# Mutating an antibody Fv against arsenate reductase

Target, arsenate reductase from Paenalcaligenes hominis: MTKIYHNPRCSKSRAALDMLNQRDLNPEVILYLQDPPSVEQLQQLVAKSNASLLDLVRTNESIFTELNLAAASEAELYKAVAAHPILLNRPIVETAKGVRLGRPIEAIDDIL

Starting Fv, with heavy (HC) and light (LC) chains each numbered sequentially: VH: DVQLQESGPGLVKPSQSLSLTCTVTGYSFIFLGQWNWIRQFPGNKLEWMGYIDLGPDKDYNPSLKSRISITRDTSKNQFFLQLNSVTTEDTATYYCAIDYGHTSYWGQGTLVTVSA VL: DIVLTQSPTIMSVSPGEKVTLTCSASSSIISLVMYWYQQKPGSSPKVWIYSASKLASGVPARFSGSGSGTSYSLTISSMEAEDAASYFCLQFAQLPDTFGGGTKLELK

Predicted structure:
Amino acid sequence: MTKIYHNPRCSKSRAALDMLNQRDLNPEVILYLQDPPSVEQLQQLVAKSNASLLDLVRTNESIFTELNLAAASEAELYKAVAAHPILLNRPIVETAKGVRLGRPIEAIDDIL
Amino acid sequence: DVQLQESGPGLVKPSQSLSLTCTVTGYSFIFLGQWNWIRQFPGNKLEWMGYIDLGPDKDYNPSLKSRISITRDTSKNQFFLQLNSVTTEDTATYYCAIDYGHTSYWGQGTLVTVSA
Amino acid sequence: DIVLTQSPTIMSVSPGEKVTLTCSASSSIISLVMYWYQQKPGSSPKVWIYSASKLASGVPARFSGSGSGTSYSLTISSMEAEDAASYFCLQFAQLPDTFGGGTKLELK
């Protein structure tokens, strides 16, 4: 089972989807800007990723700075990302082996 | 309640630049998605022109890429369209739109006529 | 660019009749990125059907959407006067986003 948290306007996200399709992995595509993950879903992604939620967030975004998320508790950060999915970095790929942010795209190979 | 309003000149001469402002009200800036310009030609054809998001991400329709610039000012909840070197074929109603969830919030549109 | 072709360009329909509007894509796309917009004269377009088959908030149940790959449709089970409008399909599978040419639905 393969899932990709996808943004069609992002070239790296499109490249990751293309790579998964070329390998015939039939990924379930999740348009996370339209269907944002819940706090619970984010917690599950982070648990499989060997990373913190902060490592999956676009920390150079103005909304991150405007909401002072660098000083936020972990619980506050989860709520902020669930409410503002533009904060989530992309692409994120999930398999039975784990979760990776495809930046660089080669990181996805670790869980295929 | 989110409202978008386009503003700018309604008449532009050929070879000049078209400049429009989209002002967003009725919601805090935290209702931030992807910010688009779309135009509708006489005869009703719709064309996506480009977008900008809260970060550095933007992209333009390749048909316009040499002439278009989209920028924003988050402190004022505004974003801007500049289209250079216009011709009469750029006569259209221009819309700003914000994508959020499964819907888009659109302005009422502003007609820009390009004529000598 | 992915070209969306809508047919017919204009359709005149009597009240109570079933309406089917079509949208063909020049290449296969996932249905999640296929939207339909309704536009009435003097107003901006509104999302009417999202992800090929899901009704936007407030859309009457007589509307439905279907399709996959290169072939999509919007159906009105029984035409009402308020349904007279232009309908556009949109894809955002890859840039640029593209709209179909639209179908103007008129009440006969």

Nothing was measured in a lab, so every structure and effect below is a computer prediction.

## Design 1: asparagine in place of HC Leu32

The predicted effect on target engagement was negligible. In CDR-H1, leucine had packed against target Ile63, whereas asparagine only grazed target Ile86, suggesting that the leucine contact contributed little. The starting Fv remained the template.

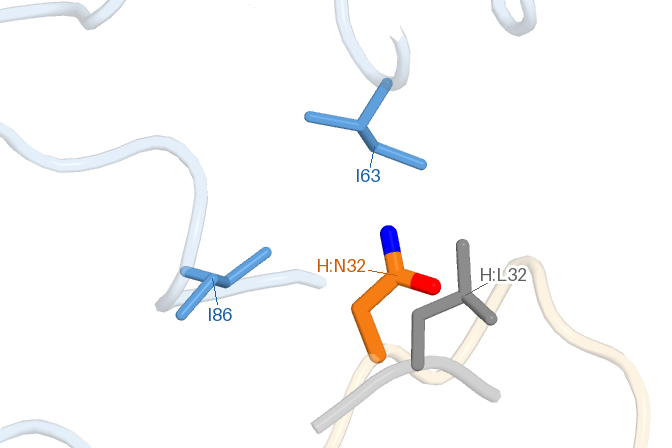
Asparagine in place of HC Leu32 near target Ile63 and Ile86, with old side chains gray, new ones orange and target residues blue. Here and below, any dashes link polar atoms that lie close in one sampled model; some don't hold up in repeat predictions, and the text doesn't count them.

## Design 2: isoleucine in place of LC Leu32, tyrosine in place of LC Gln94

This form was predicted to perform worse than the template and was dropped. Isoleucine in CDR-L1 kept leucine's packing on target Val29 and Leu31. Tyrosine in CDR-L3 brushed target Arg14 and Asp18 instead of Pro8 and Arg14. These small differences did not explain the decline.

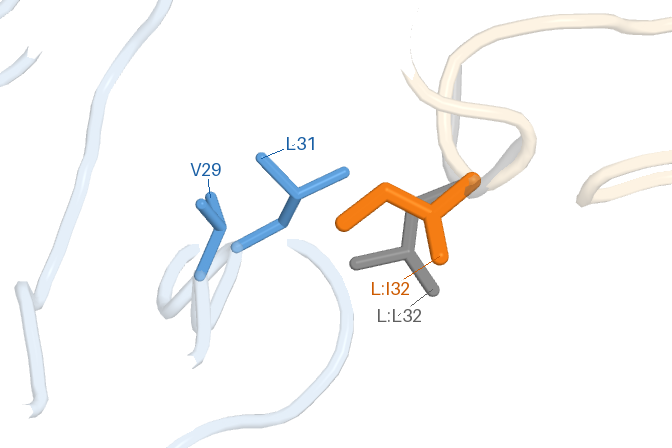
Isoleucine in place of LC Leu32, with target Val29 and Leu31.

## Design 3: serine in place of LC Ala93

The mutation was predicted to loosen binding and was not kept. Both residues only skimmed target Pro8 and Arg14. Elsewhere, HC Gln34 gained packing on target Arg9, while HC Gly55 lost its backbone hydrogen bond to target Glu61, so the cost may have been indirect.

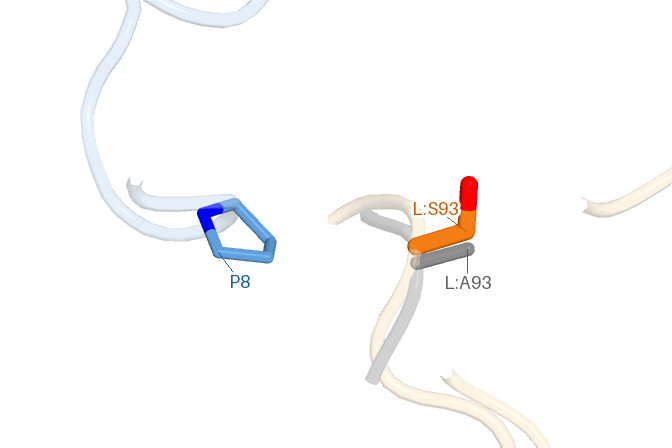
Serine in place of LC Ala93, with target Pro8.

## Design 4: serine in place of HC Ile30, lysine in place of HC Leu54

The variant looked like a far worse binder in the model and was discarded. HC Ile30 had made no steady contact, but HC Leu54 in CDR-H2 had packed on target Ile63 and formed a backbone hydrogen bond with target Ser62. No reliable pose emerged. A charge may have suited that greasy patch poorly, though lysine was not tested alone.

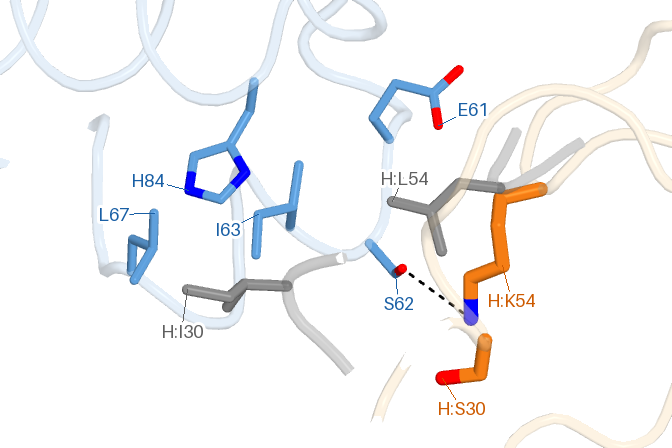
Lysine in place of HC Leu54 and serine in place of HC Ile30, with target Glu61, Ser62, Ile63, Leu67 and His84.

## Design 5: asparagine in place of HC Gly55, tyrosine in place of LC Leu32

The computed verdict was severe impairment, and the template stood. The glycine had offered a backbone hydrogen bond to target Glu61, and the leucine had rested on target Val29 and Leu31. The variant could not be placed confidently, and either enlarged side chain might have crowded its site.

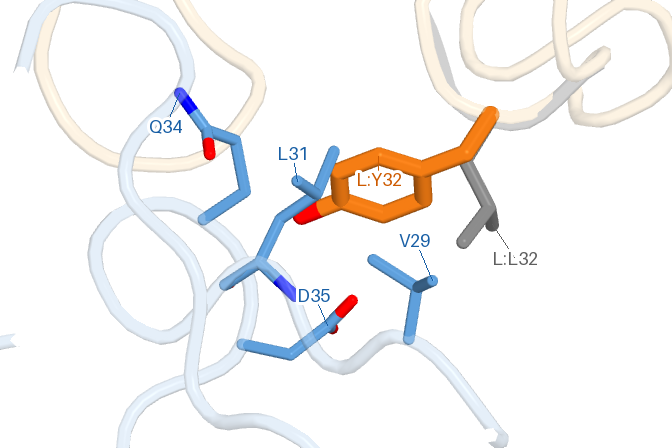
Tyrosine in place of LC Leu32, laid onto the earlier pose, with target Val29, Leu31, Gln34 and Asp35.

## Design 6: tryptophan in place of HC Leu32, asparagine in place of LC Ala93

Predicted engagement improved, and this design became the template. Tryptophan retained the packing on target Ile63 and added packing and a hydrogen bond with target His84, as a broad ring bearing an NH donor can. Asparagine, like alanine, just brushed target Pro8 and Arg14. The contacts pointed to tryptophan, but the pairing left the credit unresolved.

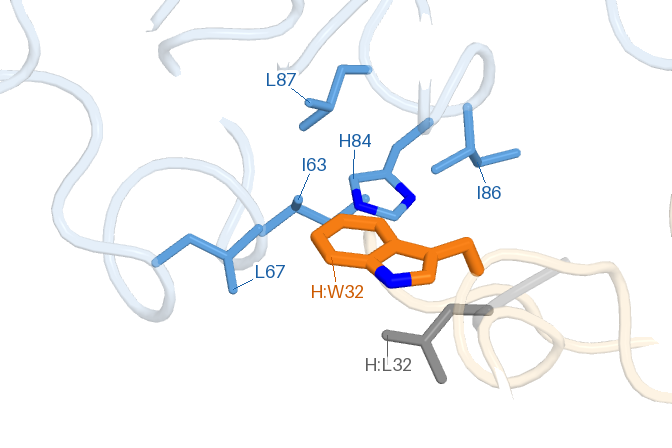
Tryptophan in place of HC Leu32, with target Ile63, Leu67, His84, Ile86 and Leu87.

## Design 7: phenylalanine in place of LC Leu95

This form performed far worse than the template in the prediction and was dropped. The CDR-L3 leucine had packed on target Arg9, which several binder side chains surrounded. Phenylalanine gave no dependable pose, perhaps because its rigid ring was too bulky there.

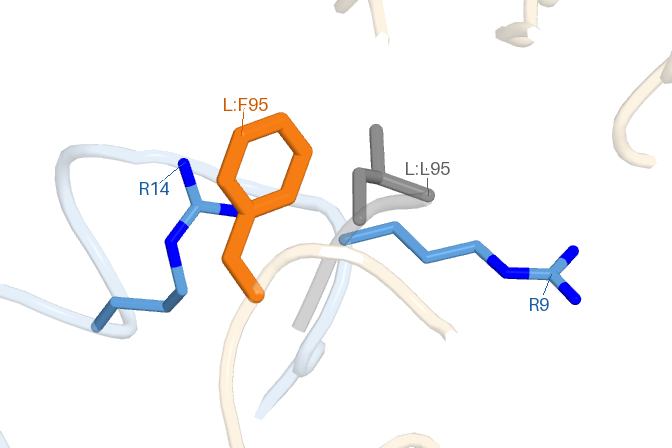
Phenylalanine in place of LC Leu95, with target Arg9 and Arg14.

## Design 8: leucine in place of HC Phe29, tyrosine in place of LC Leu32

The pair was predicted to loosen binding greatly and was not kept. In the template, HC Phe29 had packed on target His84 and LC Leu32 on target Leu31. Both designs carrying LC Tyr32 lacked a credible pose, which cast suspicion on the tyrosine without isolating it.

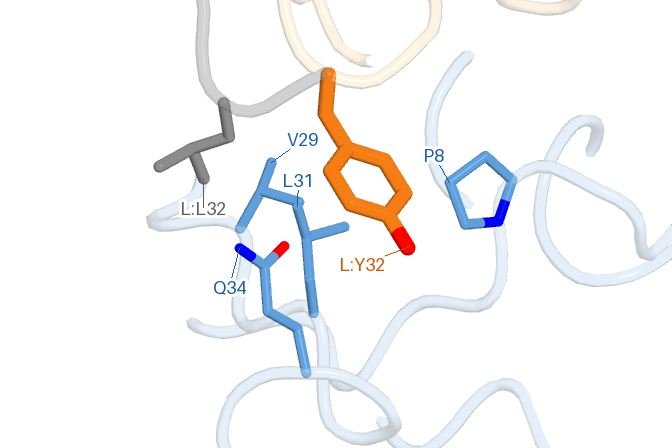
Tyrosine in place of LC Leu32, with target Pro8, Val29, Leu31 and Gln34.

## Design 9: alanine in place of HC Gly55

The modelled variant looked neither better nor worse, so the template was unchanged. Glycine had lain loosely beside target Arg58, Glu61 and Ser62. Alanine also came near target Asn60 and Ile86, but its methyl group seemed too short to pack firmly.

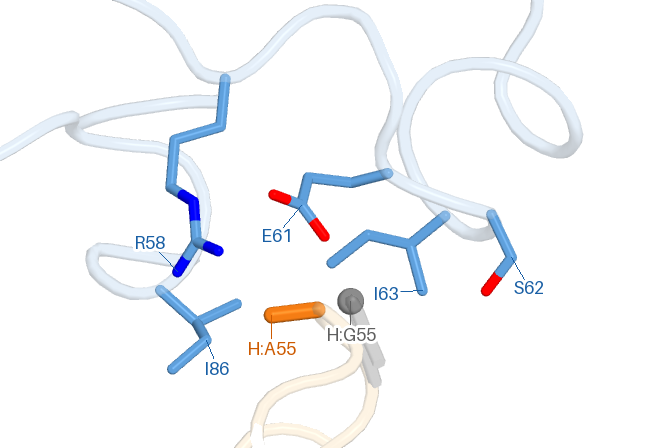
Alanine in place of HC Gly55, with target Arg58, Glu61, Ser62, Ile63 and Ile86.

## Design 10: proline in place of HC Gly101, glutamate in place of LC Tyr35

The predicted verdict was a large impairment, and both mutations were discarded. Proline in CDR-H3 grazed target Leu33 and Gln34 as glycine had, while glutamate lost tyrosine's faint contact with target Gln34. The pose shifted, adding contacts with target Arg9, Ile63 and Glu66 but breaking hydrogen bonds from HC Gln34 to target Arg9 and HC His102 to target Asp35. A stiffened loop or the new charge could have been responsible.

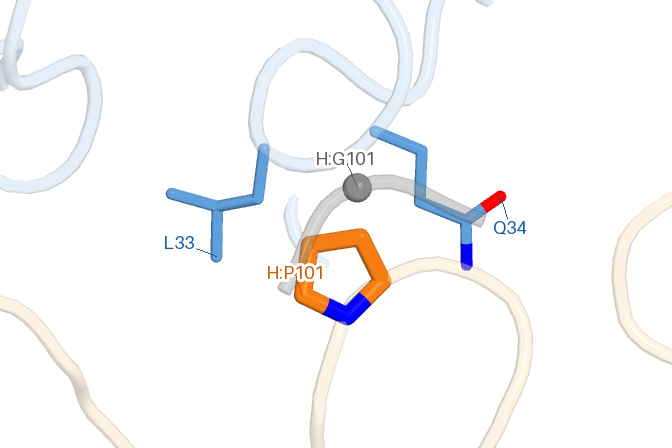
Proline in place of HC Gly101, with target Leu33 and Gln34.

## Design 11: threonine in place of HC Trp32

Computed engagement fell sharply, so tryptophan stayed. Threonine still packed on target His84 but lost the hydrogen bond to it and the packing on target Ile63. This single mutation supported the idea that the large ring helped by spanning both residues.

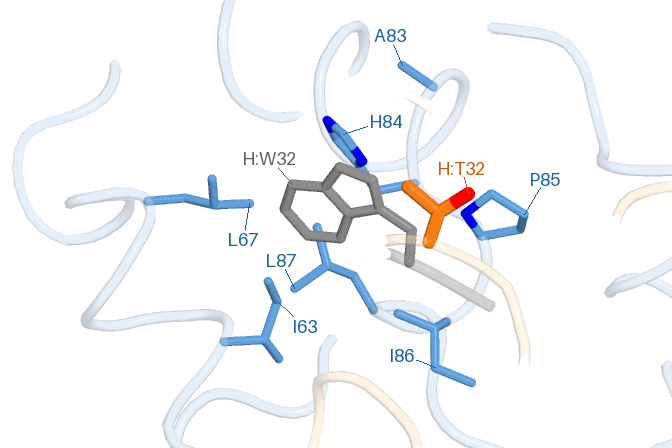
Threonine in place of HC Trp32, with target Ile63, Leu67 and Ala83 through Leu87.

## Design 12: leucine in place of HC Gly55

This form was predicted to outperform the template and replaced it. Where glycine had made only glancing contacts, leucine packed on target Arg58 and formed a backbone hydrogen bond with target Asn60. It apparently reached a surface that alanine could not, arginine's hydrocarbon stem being a reasonable partner for leucine.

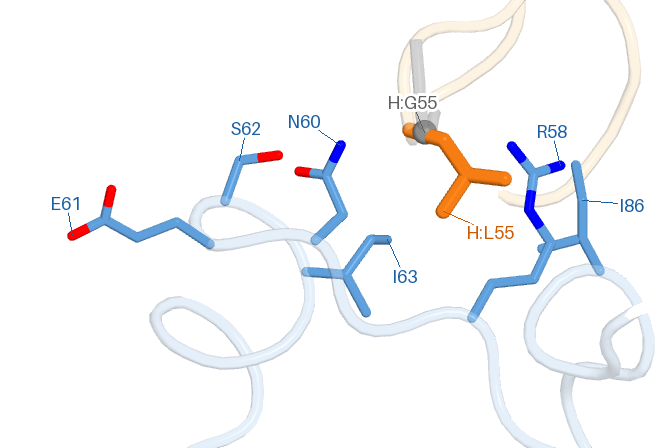
Leucine in place of HC Gly55, with target Arg58, Asn60 through Ile63, and Ile86.

## Design 13: tryptophan in place of HC Asp53

The mutation likely made a much looser binder, by prediction, and was dropped. Tryptophan kept aspartate's packing on target Ile86 and added target Leu33. However, HC Asn36 lost its hydrogen bond to target Arg9, HC Leu55 its packing on target Arg58, and HC Asp57 its salt bridge to target Arg90. The ring seemed to disturb more than it added.

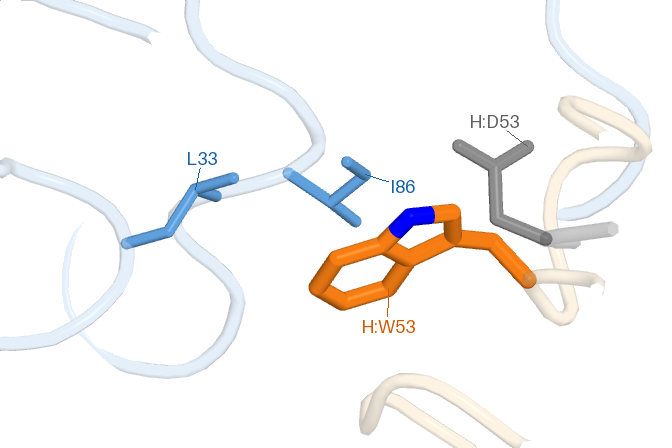
Tryptophan in place of HC Asp53, with target Leu33 and Ile86.

## Design 14: isoleucine in place of HC Leu54, lysine in place of LC Asn93

The modelled variant looked like a far worse binder and was set aside. Isoleucine still packed on target Ile63, while lysine lost asparagine's light touch on target Pro8 and grazed only target Arg14. HC Gln34 lost its hydrogen bond to target Arg9, and HC Asp53 its packing on target Ile86. Charge repulsion or altered branching might have contributed.

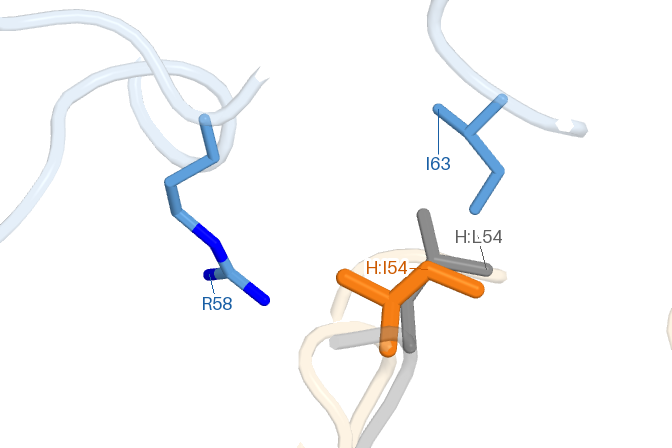
Isoleucine in place of HC Leu54, with the old binder laid onto the new pose, beside target Arg58 and Ile63.

## Design 15: glutamate in place of HC Phe29, arginine in place of HC Gly101

The computed verdict was improvement, and both mutations entered the template. Neither residue at HC position 29 made steady contact. Arginine reached beyond glycine's slight contacts with target Leu33 and Gln34, packing on target Pro36 and Pro85 and hydrogen bonding to the backbone of target Ala83. HC His102 also gained a hydrogen bond to the target Gln34 backbone. Arginine was the plausible contributor, though it was not introduced alone.

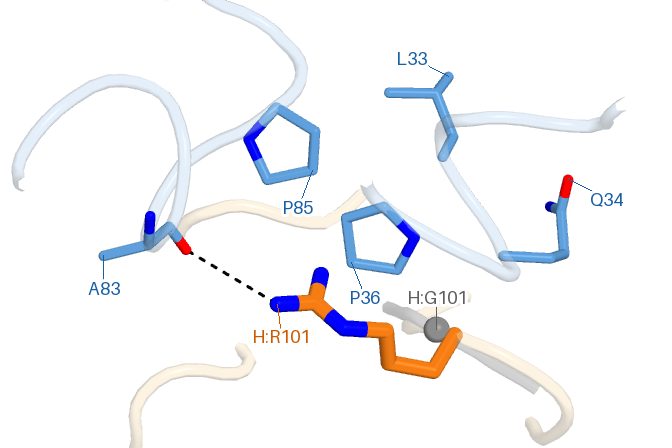
Arginine in place of HC Gly101, with target Leu33, Gln34, Pro36, Ala83 and Pro85.

## Design 16: tryptophan in place of HC Tyr51, valine in place of HC Arg101

Predicted engagement was reduced, and the template stood. Both aromatics packed on target Arg9, but valine gave up arginine's contacts and merely brushed target Leu33 and Gln34. The hydrogen bond from HC His102 to target Asp35 also disappeared. Valine's short reach offered a likely explanation, without clearing the tryptophan.

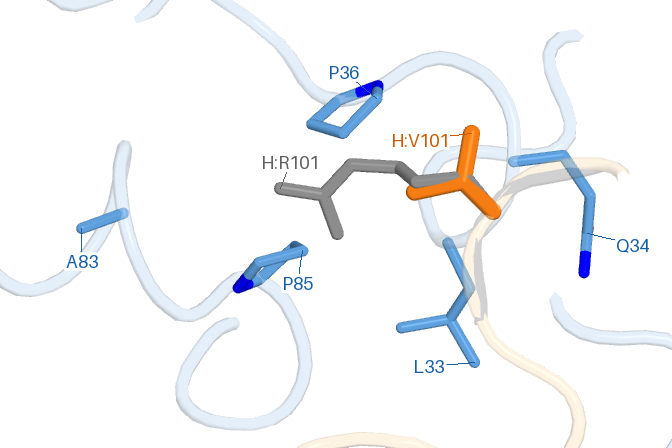
Valine in place of HC Arg101, with target Leu33, Gln34, Pro36, Ala83 and Pro85.

## Design 17: glutamate in place of HC Asp57, valine in place of LC Leu95

This form was predicted to perform on a par with the template and was not adopted. Glutamate preserved the salt bridges to target Arg58 and Arg90 while avoiding aspartate's closeness to the like-charged target Glu61. Valine still packed on target Arg9. HC Trp48 gained packing on that arginine and LC Val33 lost it on target Leu31, perhaps an even trade.

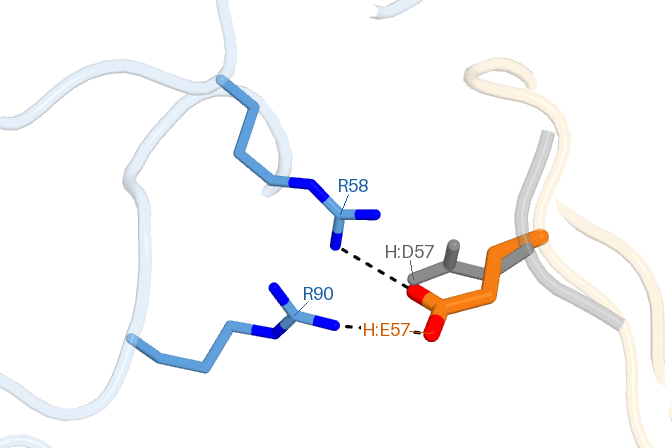
Glutamate in place of HC Asp57, with target Arg58 and Arg90.

## The resulting Fv

Design 15 was the best overall, predicted to bind far better than the start, with a confidently modelled interface. It carried the mutations to HC Glu29, Trp32, Leu55 and Arg101, and LC Asn93.

Final sequence: VH: DVQLQESGPGLVKPSQSLSLTCTVTGYSEIFWGQWNWIRQFPGNKLEWMGYIDLLPDKDYNPSLKSRISITRDTSKNQFFLQLNSVTTEDTATYYCAIDYRHTSYWGQGTLVTVSA VL: DIVLTQSPTIMSVSPGEKVTLTCSASSSIISLVMYWYQQKPGSSPKVWIYSASKLASGVPARFSGSGSGTSYSLTISSMEAEDAASYFCLQFNQLPDTFGGGTKLELK

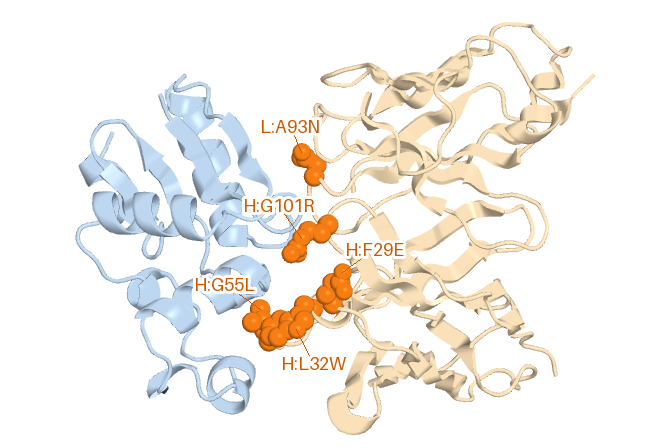
The final complex, target pale blue and binder pale orange, with side chains that differ from the start as orange spheres.

## What the target wanted

The predictions favored enclosing target Arg9 with salt bridges from HC Asp99 and LC Asp97, hydrogen bonds from HC Gln34 and Asn36, and packing from HC Tyr51 and a modest aliphatic residue at LC position 95. An acid at HC position 57 suited target Arg58 and Arg90, while HC His102 hydrogen bonded to target Gln34 and Asp35. Hydrophobic LC Leu32, Val33 and Phe92 covered target Leu31 and its neighbors.

Larger side chains were favored at three HC positions: tryptophan at 32 against target Ile63, Leu67, His84 and Ile86; leucine at 55 against target Arg58, Glu61 and Ile86; and arginine at 101 reaching target Pro36, Ala83 and Pro85.

The predictions disfavored phenylalanine at LC position 95, serine at LC position 93, tryptophan at HC position 53 and threonine at HC position 32. Tyrosine at LC position 32, lysine at LC position 93, replacements for HC Leu54, and proline or valine at HC position 101 also fared poorly, but only alongside other mutations.